# Reshaping a Minibinder for an IraD/Gp25-like Protein

The target is an IraD/Gp25-like domain-containing protein from Gammaproteobacteria.

Target sequence: MAAGMNESNGAMITGLAELKQRIQRCLRTRKGTLPLRPLFGSNLPELIDAKMTPGFDVDVYAEVAATLAEPANEFRDEFTLHRSYLEIDGHNTVITLEGEYLISGEPVTLEGVRPWA

Starting binder, which serves as the first template: SGFYNPYELLEALVSDSSKHPLVVQLARRLKKGGLIDDVKTVLEYAKEHSDDQELIEKVKEVYEAN

Every structure and every outcome below is a prediction model's reading of the interface, not a laboratory measurement.

## Y4R with N5H

In the Y4R, N5H mutant, predicted recognition of the target is poorer than in the template. Both swaps sit in the binder's opening loop. Y4 pairs backbone to backbone with the target's S84, and R4 keeps that pairing while its side chain rests on the target's Y85. However, R4 also brings a positive charge close to the target's R83. N5, which made only light contact before, becomes H5 and leans on R83 as well. Repulsion between R4 and R83 is a plausible reason for the loss, though the two swaps can't be separated. The template stays as it was.

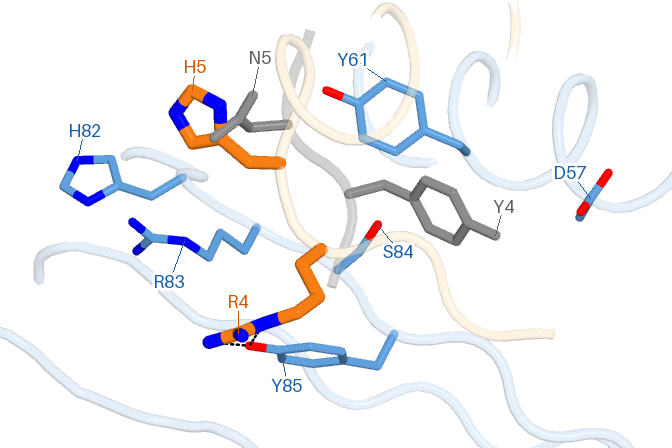
Close-up of Y4R and N5H, with the old side chains in gray, the new ones in orange and target residues including R83, S84 and Y85 in blue. These views use one predicted model apiece and draw its polar contacts as dashes; the description keeps to bonds found in a majority of the models.

## Q25R

The next swap is Q25R, on the binder's second helix, and its computed consequence is that binding worsens. Q25 does two jobs in the template: its side chain hydrogen-bonds to the backbone of the target's G55 and also to the side chain of D59. R25 forms a salt bridge with D59 and touches G55, but the hydrogen bond to G55's backbone is gone. The neighboring L22 on the binder also loses its contact with G55. The new charge pair probably doesn't repay what is given up around G55. The template is unchanged.

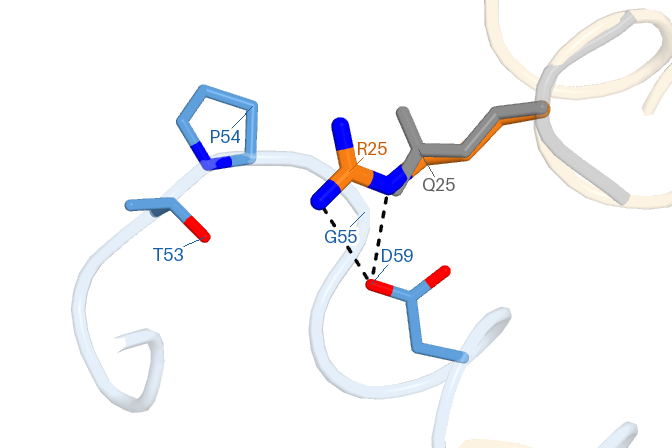
Close-up of Q25R beside the target's G55 and D59.

## N5S with L10T

The N5S, L10T mutant is a keeper: it is predicted to bind the target better. N5 is in the opening loop and only grazes the target's Y61, H82 and R83; S5 grazes H82 and R83. L10, on the first helix, has no lasting contact with the target, and neither does T10. The contacts therefore don't explain the gain, and nothing here shows which swap matters, or whether both do. This mutant becomes the new template, carrying S5 and T10.

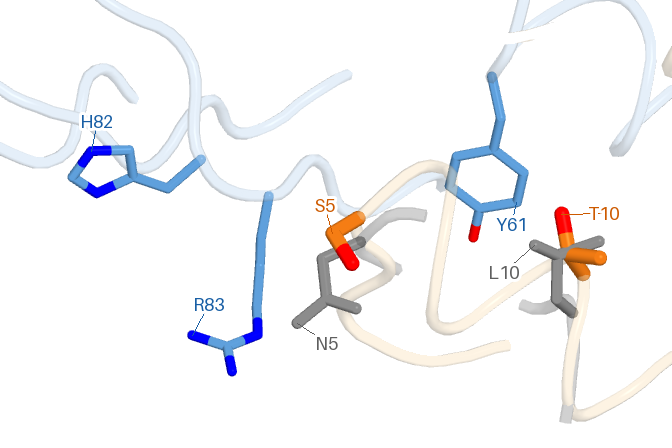
Close-up of N5S and L10T near the target's Y61, H82 and R83.

## L26R with L30A

In the L26R, L30A mutant, the modelled bond with the target is far weaker than in the template. Both residues lie on the binder's second helix and face a helix of the target, where L26 rests against V58 and L30 against A62. With both swaps in place, the model no longer settles on a way of docking, so there are no new contacts to read. One swap puts a charge beside a nonpolar patch and the other trims a large side chain to a small one. Either could plausibly do harm, and this mutant can't say which does. The template is kept.

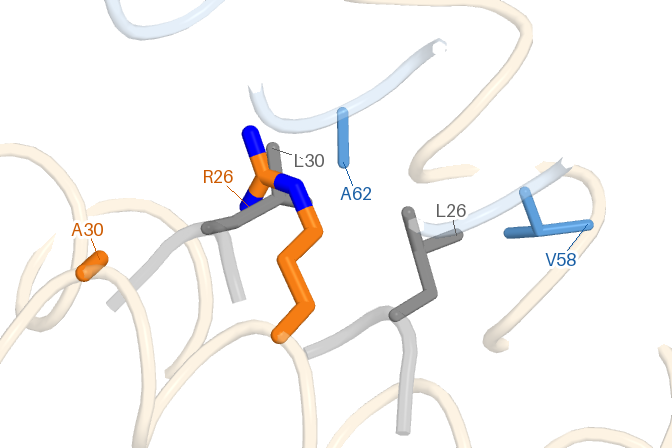
Close-up of L26R and L30A near the target's V58 and A62.

## F3H

Engineered into the template's opening loop, the F3H swap is predicted to loosen binding to the target. F3 lies by the target's strand residues S84 and Y85, touching them only lightly in this template. H3 actually settles more firmly against Y85. Elsewhere, the binder's R29 loses its salt bridge with the target's E46. Histidine is smaller and more polar than phenylalanine, so it may suit this spot less well, even though its own contact looks sound. F3 remains in the template.

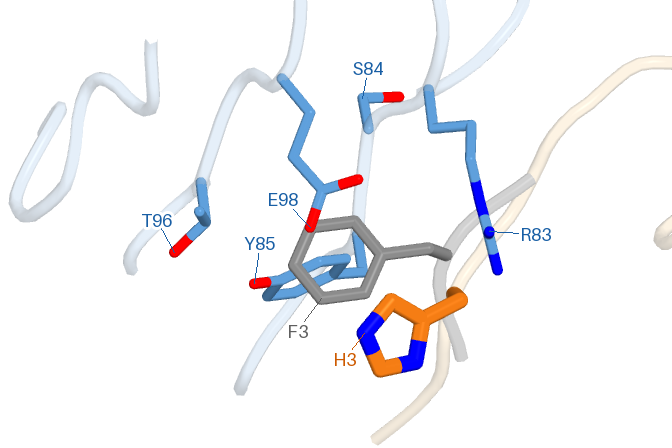
Close-up of F3H beside the target's strand residues, including R83, S84 and Y85.

## Q25R on the current template

The same Q25R swap is now made on the template that carries S5 and T10. Set against that template, the mutant is computed to be about equivalent. R25 again forms a salt bridge with the target's D59, and again the side-chain hydrogen bond to G55's backbone disappears. Other binder residues lose contacts too: L13 comes away from V58, and R29 loses its salt bridges with E46 and E63. The charge pair with D59 may roughly offset these losses here, whereas on the starting design it did not. With no gain to bank, Q25 stays.

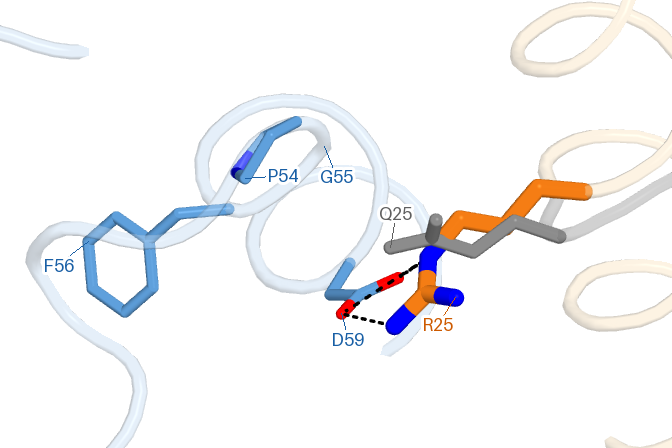
Close-up of Q25R in the current template, near the target's G55, F56 and D59.

## K32R

In the K32R mutant, recognition of the target is predicted to be about equal to that of the template. K32 sits toward the end of the binder's second helix and forms a salt bridge with the target's E46. R32 keeps the salt bridge and adds contact with N43, a loop residue of the target. The binder's F3 also picks up contact with E98, and R29 with E63. Because both side chains are positively charged, the pairing with E46 survives, which probably accounts for much of the similarity. The extra contacts bring no visible benefit, and the template keeps K32.

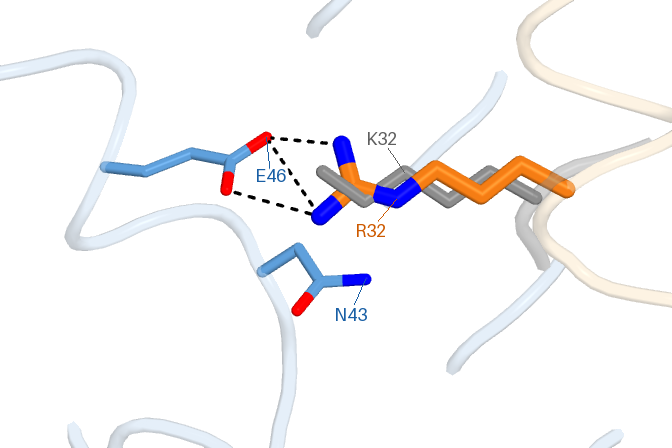
Close-up of K32R beside the target's N43 and E46.

## S1G with F3L

S1G and F3L are swapped together in the opening loop, and the computed consequence is that binding worsens. S1 only brushes the target's L86, and G1 does little more, brushing L86 and E87. F3 shifts from light contact with S84 and Y85 to a leucine that rests on D57, Y61 and L86. Meanwhile, the binder's R29 loses its salt bridges with E46 and E63. Leucine is nonpolar like phenylalanine but lacks the aromatic ring, which may be what this spot misses. S1G could also contribute. The template doesn't change.

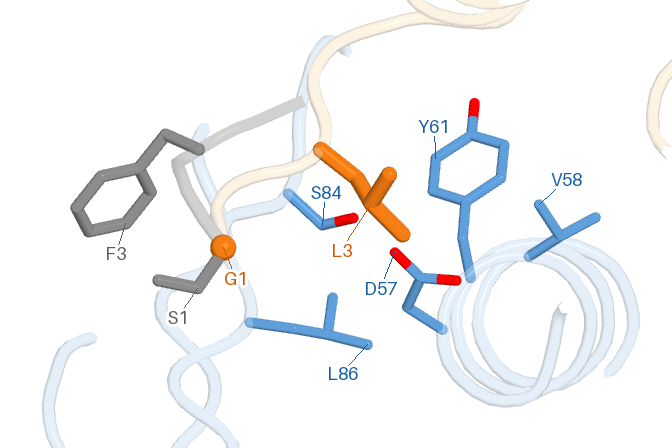
Close-up of F3L and S1G near the target's D57, Y61 and L86, with the old binder laid onto the new pose.

## P6L

The P6L mutant is a keeper, predicted to bind the target better. P6 stands at the start of the binder's first helix and makes no lasting contact with the target. L6 does: its side chain rests on the target's Y61, and its backbone forms a hydrogen bond to the same residue. A position that was idle now takes part in the interface, and the added nonpolar contact is a reasonable explanation for the gain. This is a single swap, so the credit belongs to it. L6 joins S5 and T10 in the new template.

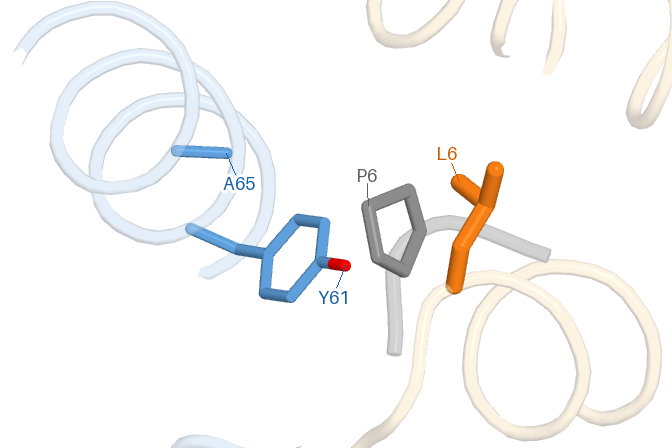
Close-up of P6L beside the target's Y61 and A65.

## L26K

In the L26K mutant, the predicted bond with the target is far weaker than in the template. L26, in the middle of the binder's second helix, rests against the target's V58. With K26 in its place, the model finds no docking it trusts, so the new side chain's surroundings can't be described. The likely trouble is a charged side chain set against a nonpolar partner. Unlike the earlier double mutant, this one tests position 26 alone, and the position proves sensitive by itself. L26 stays in the template.

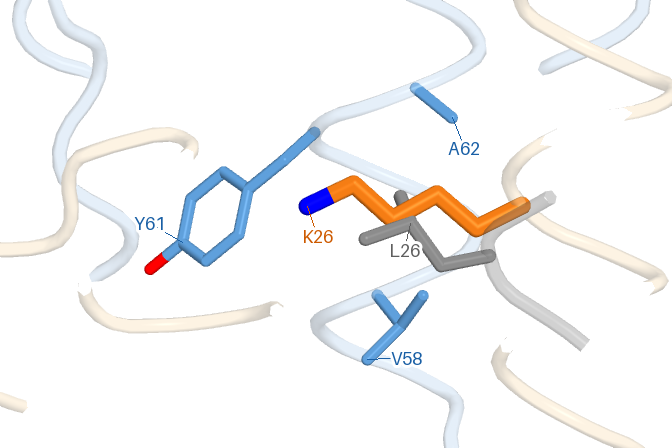
Close-up of L26K near the target's V58, Y61 and A62.

## E8M

Engineered into the template's first helix, the E8M swap is predicted to loosen binding to the target. E8 forms a salt bridge with the target's R83, while M8 merely grazes that residue. The binder's Y4 gains a hydrogen bond to the target's D57, but this doesn't rescue the mutant. Methionine is similar in length to glutamate but carries no charge, so the lost attraction to R83 is the probable cause. The template retains E8.

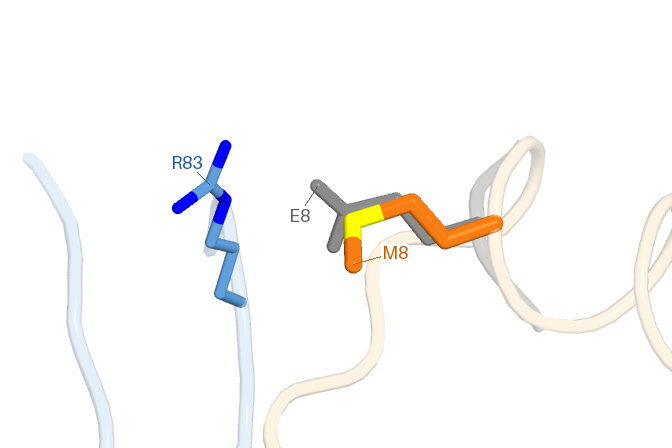
Close-up of E8M beside the target's R83.

## Y4H with E8H

Set against the template, the Y4H, E8H mutant is computed to be far worse. H4 touches the target's R83 and Y85 and hydrogen-bonds to Y85, but the backbone pairing that Y4 made with S84 is no longer seen. H8 has no lasting contact with the target, so the salt bridge from E8 to R83 is lost too. Losing that negative charge probably hurts, as it seemed to with M8. The share due to Y4H can't be isolated. Both original residues stay in the template.

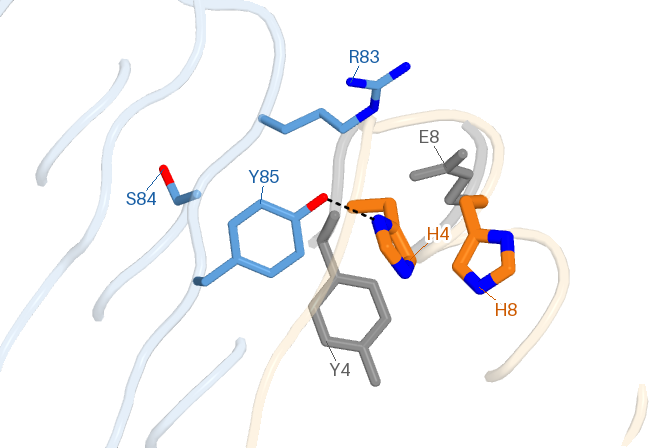
Close-up of Y4H and E8H near the target's R83, S84 and Y85.

## K32N

In the K32N mutant, recognition of the target is predicted to be about equal to that of the template. In this template, K32 only skims the target's N43 and E46, without a steady salt bridge. N32 is shorter and uncharged, and it makes no lasting contact at all. So little was in place at this position that its removal probably costs little. K32 is carried forward, though the prediction shows no strong preference for it.

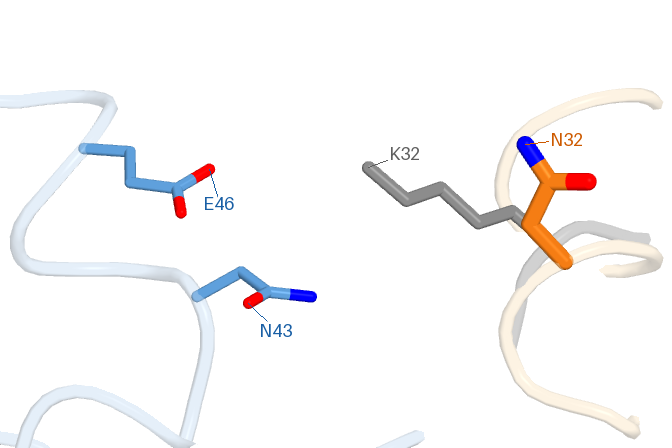
Close-up of K32N near the target's N43 and E46.

## L30K

The next swap is L30K, on the binder's second helix, and its computed consequence is that binding worsens by a wide margin. L30 rests on the target's A62, a small nonpolar residue on the facing helix. Once K30 is in place, the predicted docking falls apart, leaving no dependable contacts to compare. A positive charge is probably a poor match for this nonpolar contact. The template keeps L30.

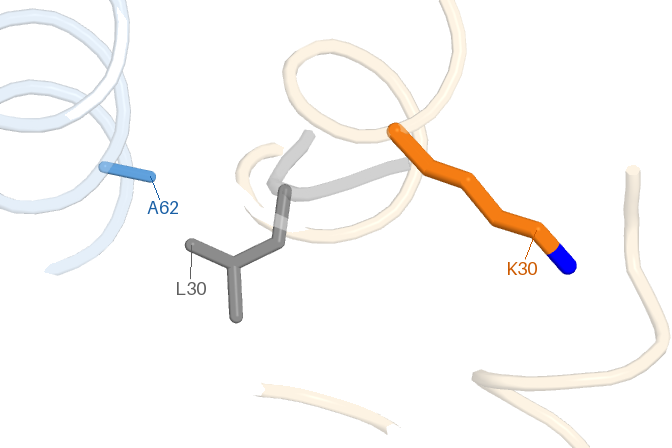
Close-up of L30K by the target's A62, with the mutant laid onto the earlier design's pose.

## L6I

The L6I mutant is a keeper, predicted to bind the target better. At the start of the first helix, L6 rests on the target's Y61 and hydrogen-bonds to it through its backbone. I6 gives up both contacts and rests on A65 instead. The surroundings adjust: the backbone of the binder's G2 now hydrogen-bonds to Y61, F3 settles on S84, and E8 gains packing against R83. Leucine and isoleucine are equally nonpolar and the same size, so the difference in shape probably matters. I6 replaces L6 in the new template.

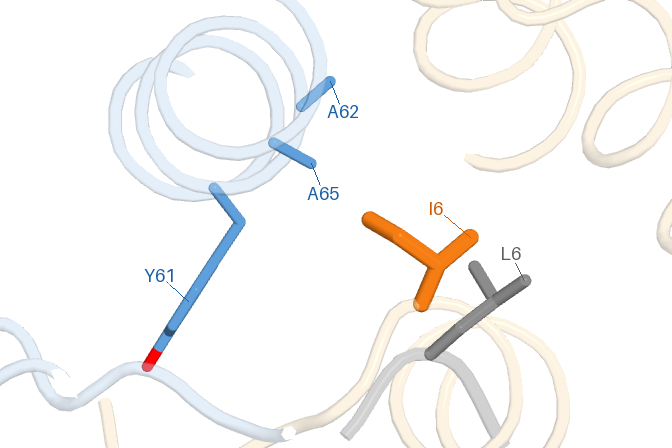
Close-up of L6I near the target's Y61, A62 and A65.

## Q25I

In the Q25I mutant, the modelled bond with the target is weaker than in the template. Q25 again holds both the backbone of the target's G55 and the side chain of D59 through hydrogen bonds. I25 makes neither bond and only skims G55, V58 and D59. Nearby, the binder's L9 loses contact with V58 and L22 loses contact with G55, while R29 gains contact with E63. A nonpolar side chain can't replace the polar links to G55 and D59, which likely explains the drop. Q25 stays in the template.

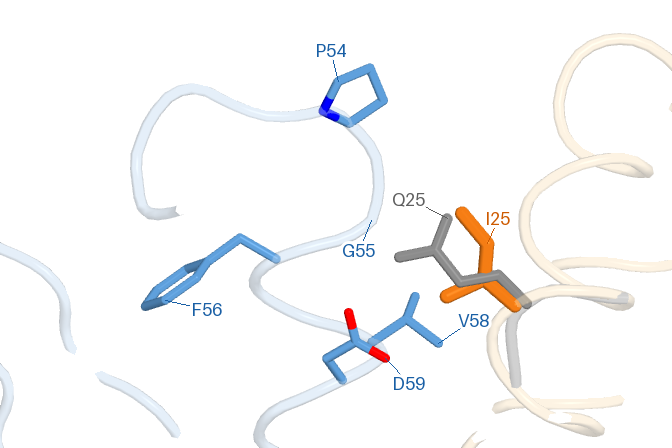
Close-up of Q25I beside the target's G55, V58 and D59.

## E8I with L26F

Engineered into the template together, E8I and L26F are predicted to loosen binding to the target. I8 has no lasting contact, so the salt bridge to the target's R83 is gone. F26, by contrast, reaches more of the target than L26 did, touching V58, Y61 and A62. The opening loop also rearranges, and I6 loses its contact with A65. The missing charge at position 8 is a likely contributor, but the effect of F26 alone remains unknown. The template is unchanged.

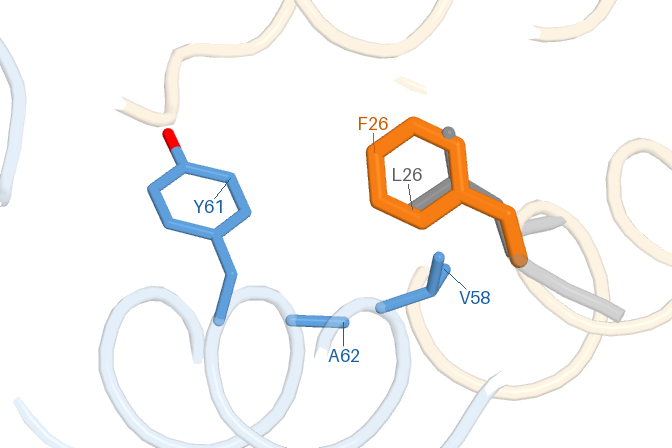
Close-up of L26F near the target's V58, Y61 and A62.

## L30Q

Set against the template, the L30Q mutant is computed to be far worse. L30 makes the same contact as before, resting on the target's A62. With Q30, the model again can't place the binder reliably, so no replacement contact can be named. Glutamine is uncharged, which suggests that polarity alone is enough to cause trouble here. L30 remains in the template.

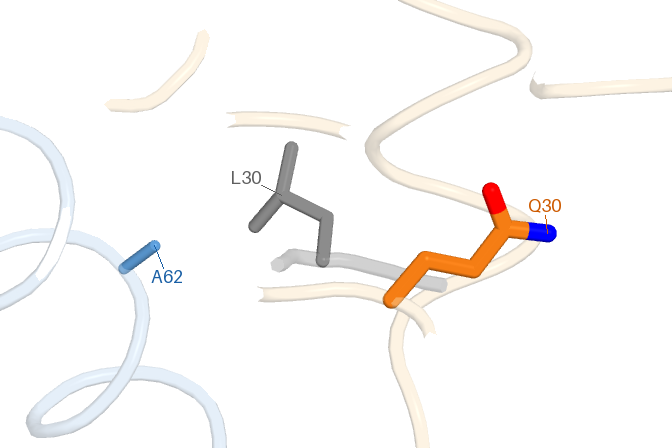
Close-up of L30Q by the target's A62, with the mutant laid onto the earlier design's pose.

## L22V

In the L22V mutant, recognition of the target is predicted to be poorer than in the template. L22 sits early in the binder's second helix and rests on the target's G55. V22 is shorter by one carbon, and its contact moves to V58. The smaller side chain probably fills the space by G55 less well. L22 is kept.

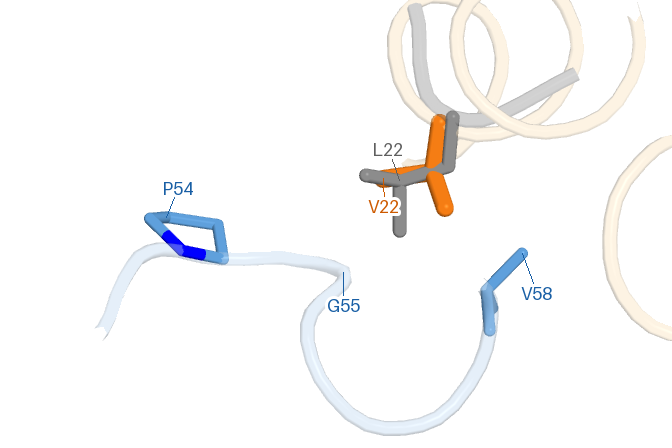
Close-up of L22V near the target's P54, G55 and V58.

## The best design

The best design is the template that emerged from L6I. It differs from the starting binder by N5S, P6I and L10T, and its predicted binding is far better than the start's.

Final binder sequence: SGFYSIYELTEALVSDSSKHPLVVQLARRLKKGGLIDDVKTVLEYAKEHSDDQELIEKVKEVYEAN

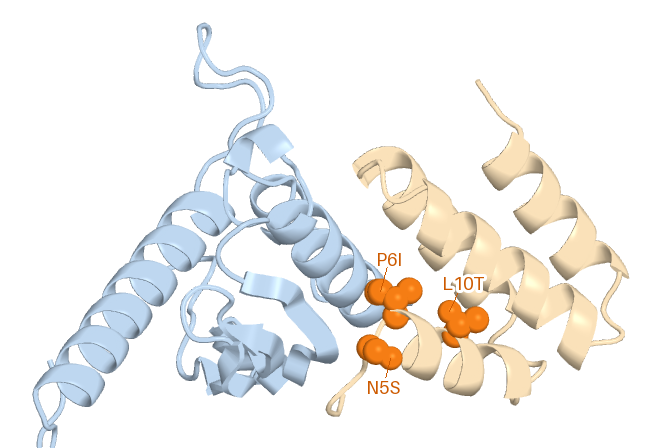
The whole final complex, with the target in pale blue, the binder in pale orange and the side chains that differ from the start shown as orange spheres.

## What this target wants from a binder

The predictions favor a nonpolar face on the binder's second helix, set against the target's helix around V58 and A62. Position 30 wants leucine: lysine and glutamine are each predicted to be severely damaging, and alanine fared just as badly alongside L26R. Position 26 also wants a nonpolar side chain. Lysine fails there on its own, while phenylalanine was tried only alongside the loss of E8. At position 22, leucine is favored over the shorter valine.

Around that face, charge and polarity need to match the target. Position 8 favors a negative side chain facing R83, since every uncharged or histidine replacement did worse, though only methionine was tested alone. Position 25 favors a polar side chain that can reach D59, and glutamine also holds G55's backbone. Arginine is at best equal there, and isoleucine is worse. Position 32 is forgiving, as lysine, arginine and asparagine come out about level.

In the opening loop, phenylalanine is the safest choice at position 3. Tyrosine is the safest at position 4, although its replacements were always tested with a second swap. Position 6 rewards nonpolar contact, with isoleucine favored over leucine and leucine over proline. The benefit of S5 and T10 is predicted only for the pair, and the contacts leave it unexplained.

The main things to avoid are polar or charged side chains against V58 and A62, and the loss of the negative charge facing R83. An added contact is no guarantee of a better design: several mutants here gained contacts and were still predicted to bind no better, or worse.